# Minibinder substitutions against the bacterial nucleoside-triphosphatase THEP1

Target sequence: MVRPTDSLVESRPHLLITGRPGVGKTTLIRQVAERLAPHAAGFYTLEVRDAAGHRVGFEIVTLDGERRLLAHVNLQTPYRVSRYGVDVRAMDAVAVAALERGLTEPSIAFLIVDEIARMELFSRAFVRALERALLSPKRLIATLQQSAHPVIERIRARDDVELWELTPANRSTMLARVLERVNPSPR

Starting binder: MEERPFFNFRYMTPEMKRLFLEFLREARRLTGKKEFTEEELEDLFEIFLNLYFQAQDEKDEDDDDR

Here is the predicted structure of the unmutated complex.
């Protein structure tokens, strides 16, 4: 007897990837997004380094290639994480807009967010867009900061998210595991 | 489905909740208000989180994480 499958109503369609800083979360999620093109939309945050190679900030880069400074040691704003001032308007104008375009575009099945972390969470618009993404029929694939931030805890506690940790030990196989989970090949 | 605040008291650690209640007590004293609206509580919660995590950043001064 053939039953209707739960593949139409997957219990955990959203995948969150956590891990220590520097373990390679951004590299992994960019590789995933490249394999899901052109059905993915959203953004990454990339390090900004000075000429000496020191990290001085972070830049939003959308999957469409739009770029905007998110945070910098020289930004004077009321929103700070460690030594970085955060430009919340950059989140609203660029990152949230990219996520919202993905939410409305019928050809997009996957929403890419790197990272759900303190800097991004200063944006109330981002929090609202994340909640829309989590309630949508699309699949969120996101990196998640290891933090006790209440929004992060709320997202982690959802029944429809699956949380994986990227480690040095599993890093070499994680891309294949993610792709099999979210976009399995026909057999 | 959540239609209310971006930050939810339910998801605070016990330490964070205790400190937030102390923060609210001081805010009531300074403003003279007996109660805050939900919007005011959300704004106070956001301010509290900034202070809480700034203090964590100072304890971990060699932490260059985002």
């Amino acid at each position: 007897m053939v039953r209707p499958t739960d593949s139409l109503v997957e219990s955990r369609p959203h995948l969150l990837i956590t891990g220590r800083p520097g373990v390679g979360k951004t590299t992994l999620i960019r590789q995933v997004a490249e394999r899901l093109a052109p059905h993915a939309a959203g953004f990454y945050t990339l390090e900004v380094r000075d000429a000496a190679g020191h990290r001085v900030g972070f830049e939003i880069v959308t999957l469409d290639g739009e770029r905007r400074l998110l945070a910098h040691v020289n930004l004077q704003t009321p929103y700070r994480v460690s030594r970085y001032g955060v430009d919340v308007r950059a989140m609203d104008a660029v990152a949230v807009a990219a996520l919202e375009r993905g939410l409305t575009e019928p050809s997009i099945a996957f929403l890419i967010v790197d990272e759900i972390a303190r800097m991004e969470l200063f944006s109330r618009a981002f929090v609202r867009a994340l909640e829309r993404a989590l309630l949508s029929p699309k699949r969120l694939i996101a990196t998640l900061q290891q933090s006790a931030h209440p929004v992060i805890e709320r997202i982690r506690a959802r029944d429809d998210v699956e949380l994986w940790e990227l480690t040095p030990a599993n890093r070499s196989t994680m891309l294949a595991r993610v792709l099999e989970r979210v976009n399995p090949s026909p057999r | 489905m959540e239609e209310r605040p971006f930050f939810n008291f339910r998801y605070m650690t016990p330490e964070m909740k205790r400190l937030f209640l102390e923060f609210l007590r001081e805010a009531r004293r300074l403003t003279g208000k007996k109660e805050f609206t939900e919007e005011e509580l959300e704004d106070l919660f956001e301010i509290f989180l900034n202070l809480y995590f700034q203090a964590q950043d100072e304890k971990d001064e060699d932490d260059d994480d985002r």

All structures and binding outcomes here are computer predictions, not measurements.

## The acidic tail and the end of helix 3

The D63E mutant is predicted to bind about as tightly as the starting design, which remains the template. Binder D63, in the tail, only grazes target S82, and glutamate finds no lasting partner. Neighbouring binder D64 loses its hydrogen bond to target Y84 at no apparent cost.

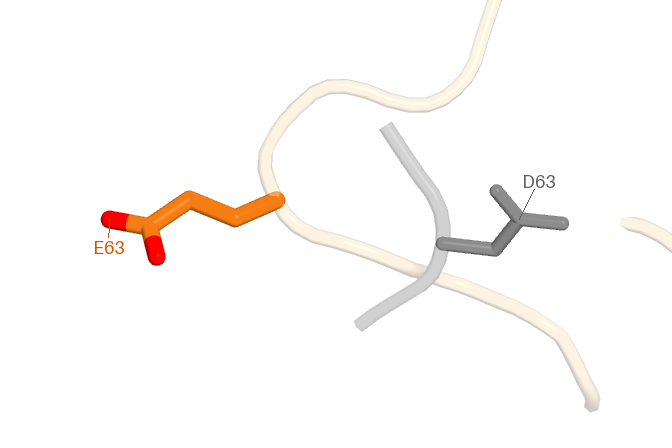
D63E with the old binder laid onto the new pose, the old side chain gray and the new one orange; target residues, blue in close-ups, are too distant to be drawn. Only one of the repeated predictions is pictured each time, with dashes for its possible hydrogen bonds; the text counts only contacts that most of the models share.

D57E counts as a loss for predicted binding. Binder D57, on helix 3, forms a salt bridge with target R118 and a hydrogen bond to the backbone of target S82. Glutamate keeps both and shifts its packing from S82 to target V81 and R118. The contacts do not explain the loss, though the longer side chain may fit less comfortably.

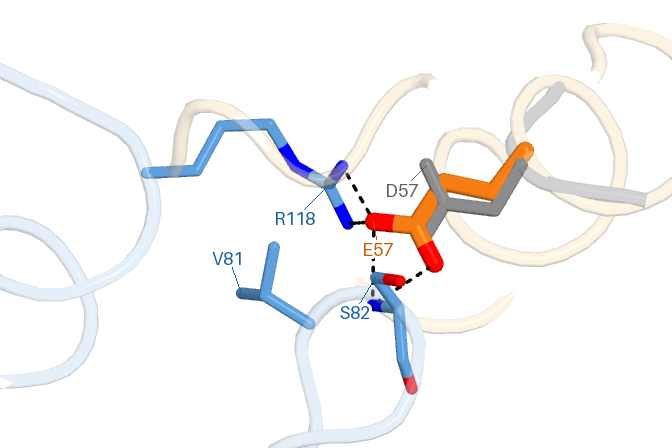
D57E with target V81, S82 and R118.

## The surfaces around target R124 and A148

With M16Q/E39D/E46V/D60G, predicted target engagement improves, and this mutant becomes the template. On helix 2, binder Q16 keeps methionine's contact with target P150 and adds a hydrogen bond to the backbone of target A148. On helix 3, V46 gives up a salt bridge with target R124 to lie against target Y79, F122 and R124. Binder D39 now pairs with that arginine, where E39 had no stable contact. Position 60 stays unengaged. Adding nonpolar contact while still matching the arginine's charge plausibly helps, but no single substitution can be credited.

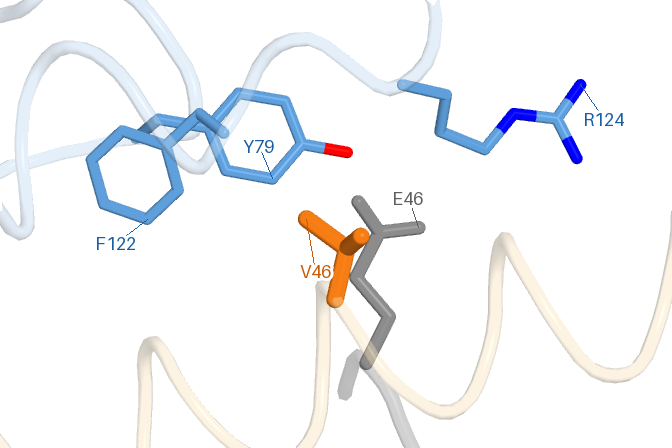
E46V with target Y79, F122 and R124.

Modelled binding after E42Q is worse than the template's. Binder E42, on helix 3, forms salt bridges with target R124 and R128. Glutamine is similar in size and still rests against R124, but it is neutral and loses the bridges, which suggests that the charge matters.

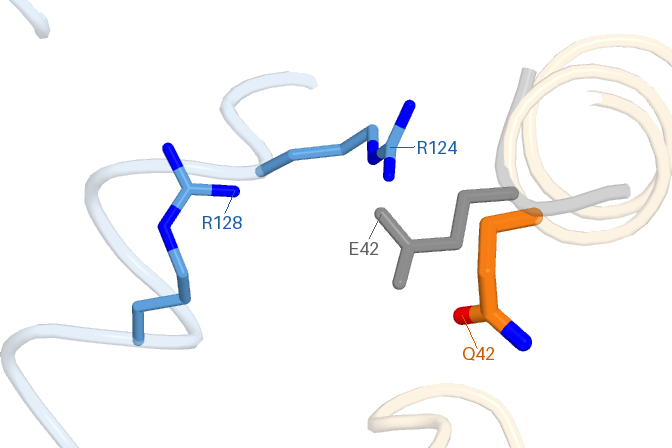
E42Q with target R124 and R128.

The Q16Y/D57N mutant is expected to bind far less tightly than the template. It yields no reliable structure of the complex, so its contacts are unknown. Tyrosine replaces the binder glutamine that bonds to target A148, and asparagine removes the charge that pairs with target R118. Either could be responsible.

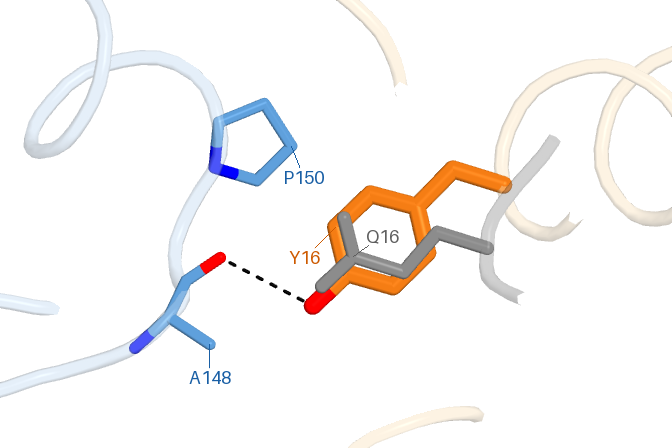
Q16Y with target A148 and P150.

The predicted effect of D39I/V46L is a reduction in binding. Binder I39 cannot form aspartate's salt bridge and only brushes target R124. L46 keeps target F122 but loses valine's contacts with target Y79 and R124. Both changes loosen the hold on the same arginine, and their effects cannot be separated.

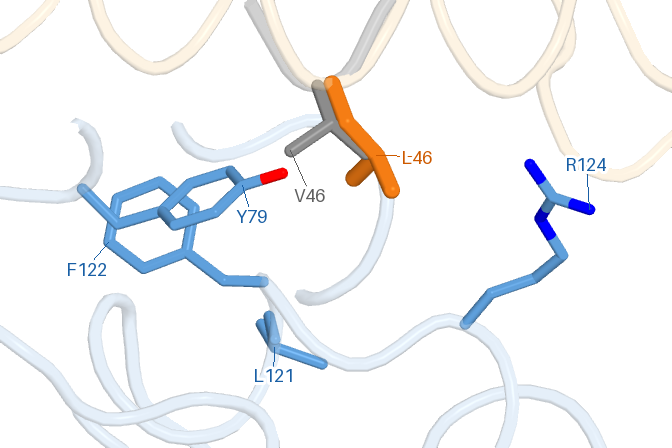
V46L with target Y79, L121, F122 and R124.

## The N-terminal segment and the neighbouring face of helix 3

The F9V mutant is predicted to bind more tightly and becomes the template. Neither residue at this helix 1 position makes lasting contact with the target. Elsewhere, binder F45 gains target V151, while binder P5 and V46 lose target E131 and Y79 respectively. The benefit is probably indirect, perhaps through how the binder's helices settle together.

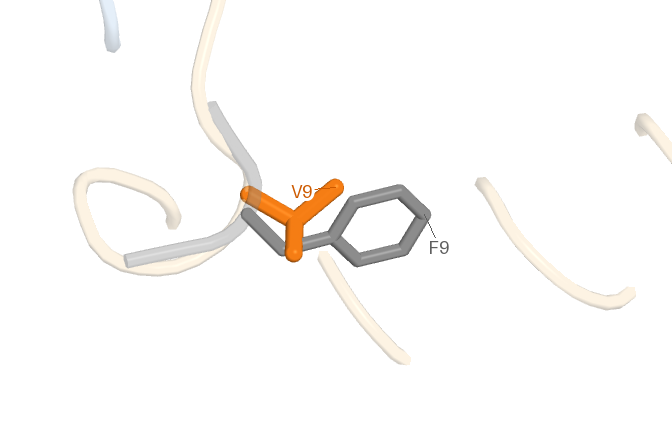
F9V, with no target residue near enough to be drawn.

F7W is a setback for predicted binding. Binder F7, on helix 1, only skims target R154. Tryptophan reaches target V151, but binder F45 loses its contact with that residue. The larger ring may simply displace a useful contact.

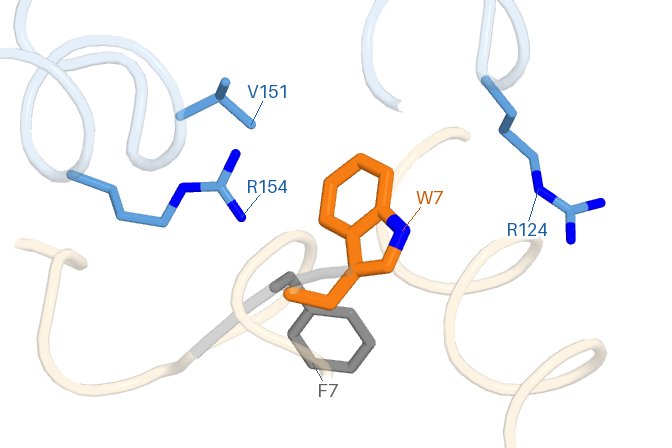
F7W with target R124, V151 and R154.

With P5I/Y11F/L49Y/D65T, predicted engagement falls sharply, and no dependable binding pose emerges. In the template, binder Y11 lies against target P150, E153, R154 and A157, and L49 against target H149 and P150, whereas P5 and D65 are peripheral. Removing the hydroxyl at 11 or crowding position 49 are plausible causes, but neither is tested alone.

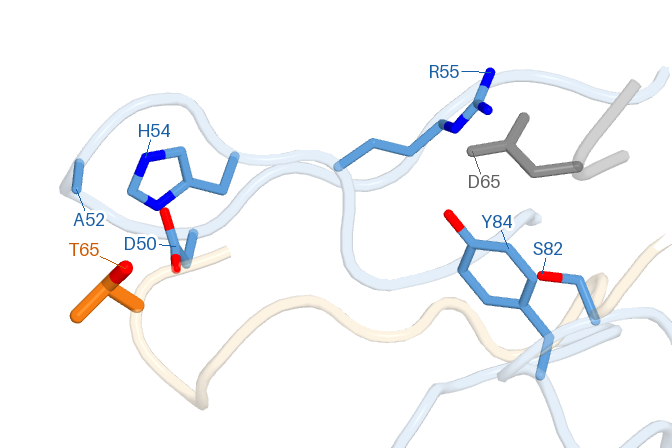
D65T, laid onto the earlier design's pose, with target D50, A52, H54, R55, S82 and Y84.

Modelled binding after P5E/M12W/Q54L/D65N is far worse than the template's. Binder E5 forms salt bridges with target R154 and R158, where proline made only a glancing contact. W12 keeps methionine's contact with target P150, and positions 54 and 65 remain marginal. However, binder F6 loses its backbone hydrogen bond to target R154, Y11 leaves target P150, and binder R4 comes close to the like-charged target R128. The new salt bridges apparently cannot offset the rest.

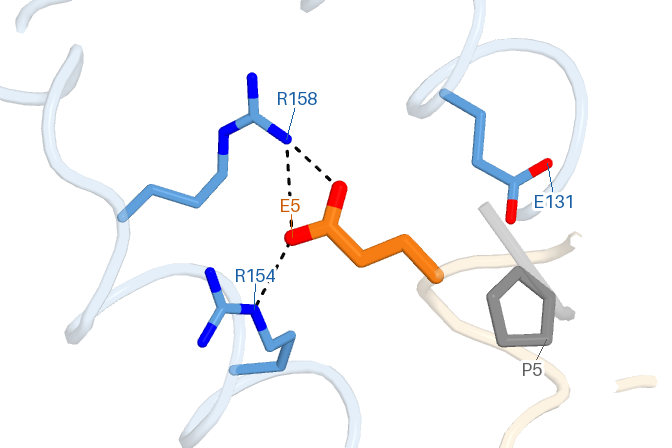
P5E with target E131, R154 and R158.

Q54L alone is expected to bind less tightly than the template. Binder Q54, on helix 3, sits at the fringe of target P78, R80 and R118, and leucine settles against R80. That added contact does not explain the loss, although a polar side chain may better suit these charged surroundings. The drop is smaller than in the preceding mutant, so the other substitutions there probably contribute too.

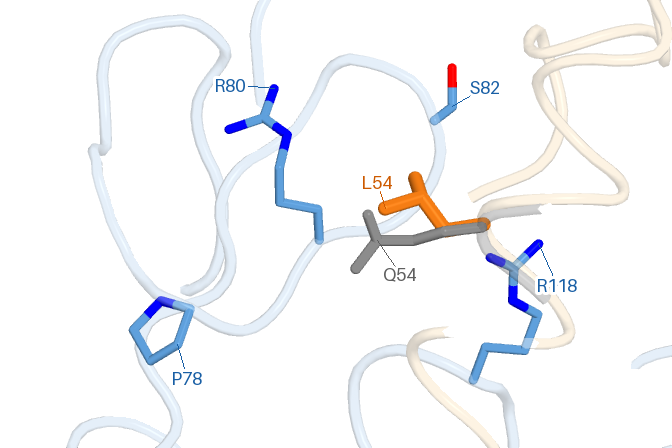
Q54L with target P78, R80, S82 and R118.

The predicted effect of P5D/N8W is an improvement, and both substitutions enter the template. Binder N8, on helix 1, has no stable partner, whereas tryptophan nestles among target V127, P150, V151 and R154. Its broad ring suits these nonpolar side chains and the aliphatic stem of the arginine. Binder F7 now leans on R154, while F6 gives up its contacts with target R124, V127 and R154. D5 makes no lasting contact, so W8 is the likelier cause, though it is not tested alone.

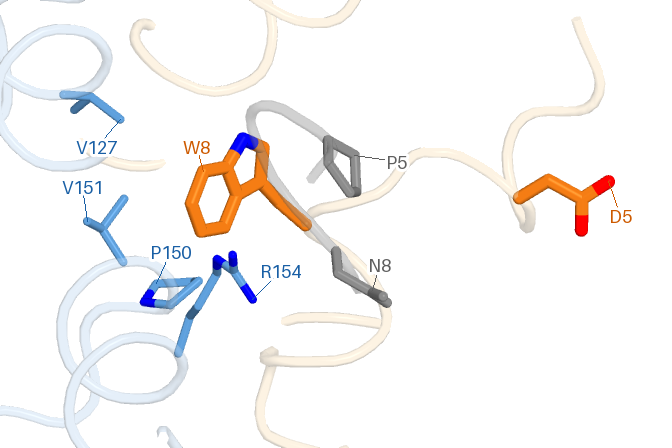
N8W and P5D with target V127, P150, V151 and R154.

## Helix 2, the end of helix 3 and the loop at position 12

The L19S/D57E mutant is predicted to bind far less tightly than the template. Position 19, on helix 2, has no steady target contact with either residue, and E57 loses aspartate's links to target S82 and R118. The binder shifts, taking W8 off target P150 and R154 and toward target F122.

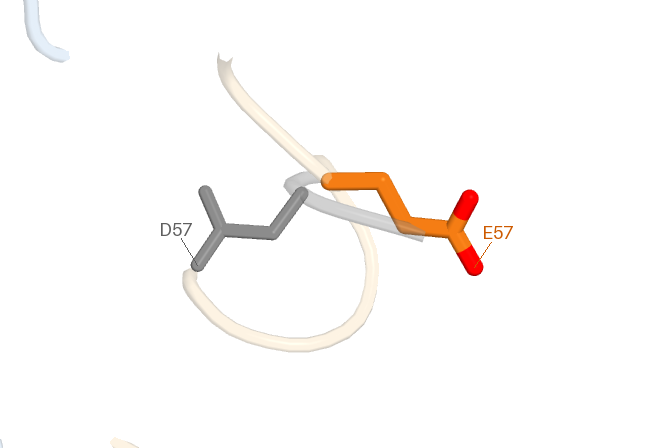
D57E with the old binder laid onto the new pose and no target residue near enough to be drawn.

D57E alone on this template also counts as a large loss for predicted binding, so L19S is not needed to explain the previous result. Glutamate only grazes target R118, the pose shifts again, and binder W8 leaves target P150 and R154. The penalty is larger than on the starting design, but both backgrounds suggest that aspartate's shorter reach fits this site better.

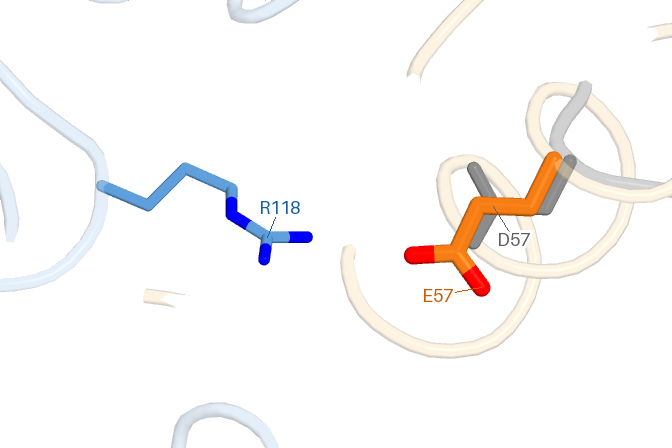
D57E with target R118, the old binder laid onto the new pose.

With K59R, predicted engagement is comparable to the template's, and the substitution is not kept. Both residues at this helix 3 position are positive, and neither holds on to the target. Binder R66 gains some packing against target E115 without evident benefit.

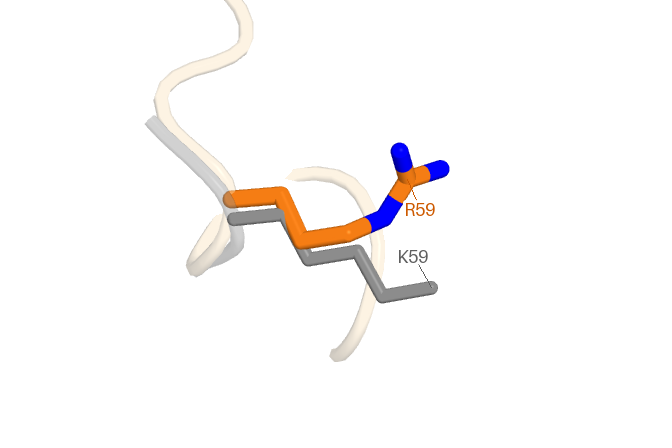
K59R, with no target residue near enough to be drawn.

Modelled binding after R25K is on par with the template's, and R25 stays. This helix 2 position makes no persistent target contact before or after, consistent with a charge-preserving swap mattering little.

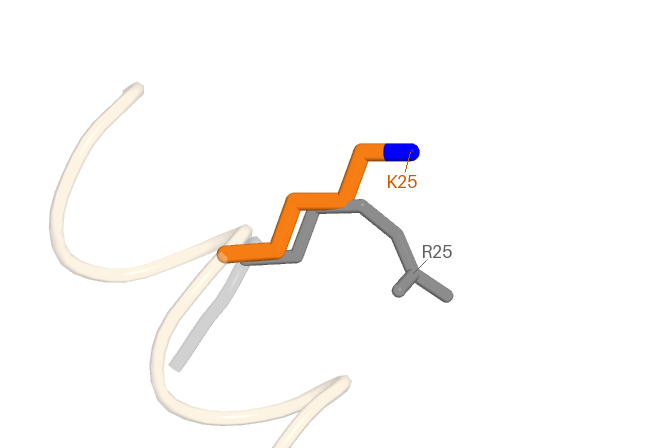
R25K, with no target residue near enough to be drawn.

The M12R mutant is expected to bind far less tightly than the template, and its placement on the target is uncertain. Binder M12, in the loop after helix 1, rests on target P150. Arginine would bring a positive charge to this nonpolar spot near target R154, which may explain the loss.

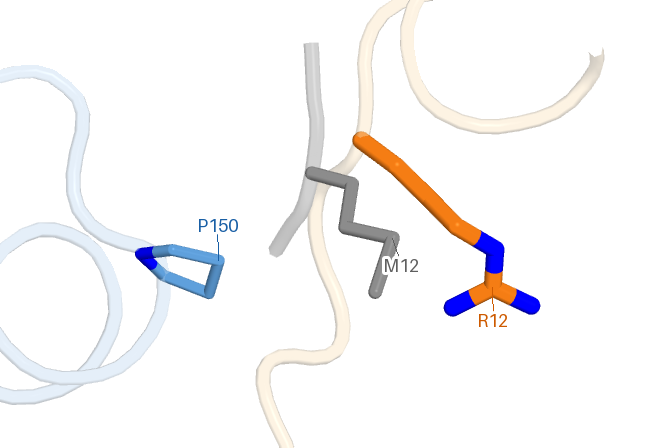
M12R, laid onto the earlier design's pose, with target P150.

## The complete interface

The best design carries P5D/N8W/F9V/M16Q/E39D/E46V/D60G. It is predicted to bind far better than the starting design, with a confidently modelled interface.

Final binder: MEERDFFWVRYMTPEQKRLFLEFLREARRLTGKKEFTEDELEDLFVIFLNLYFQAQDEKGEDDDDR

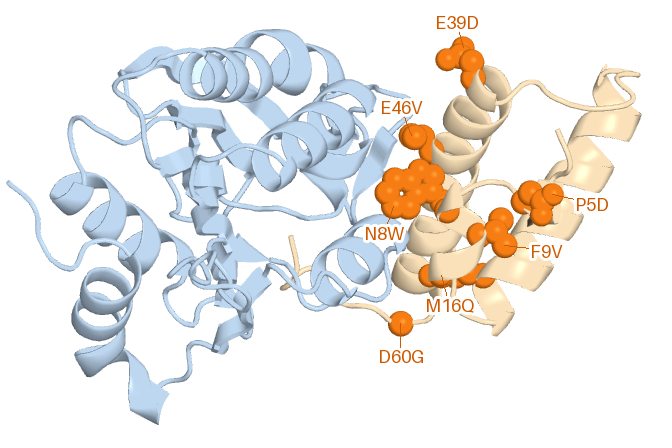
The whole final complex, with the target pale blue, the binder pale orange and side chains that differ from the start shown as orange spheres.

The predictions favor nonpolar and aromatic cover around target P150, supplied by binder W8, Y11, M12, F45 and L49, with F53 against target H149 and R118. Beside this patch, binder Q16 hydrogen-bonds to the backbone of target A148. A compact V46 meets target Y79 and F122, as does N50, which also bonds to the backbone of target P78 and R80.

The target's arginines appear to want acidic partners: binder D39, E42 and D43 around R124, and specifically aspartate at 57 for R118 and the nearby S82 backbone. Binder R66 pairs with target E115 and E120, though it is never varied.

The predictions argue against lengthening D57, neutralizing E42, placing arginine at 12, enlarging F7 or replacing Q54 with leucine. They favor valine over phenylalanine at 9, even without direct contact, while conservative swaps at 25, 59 and 63 make little difference.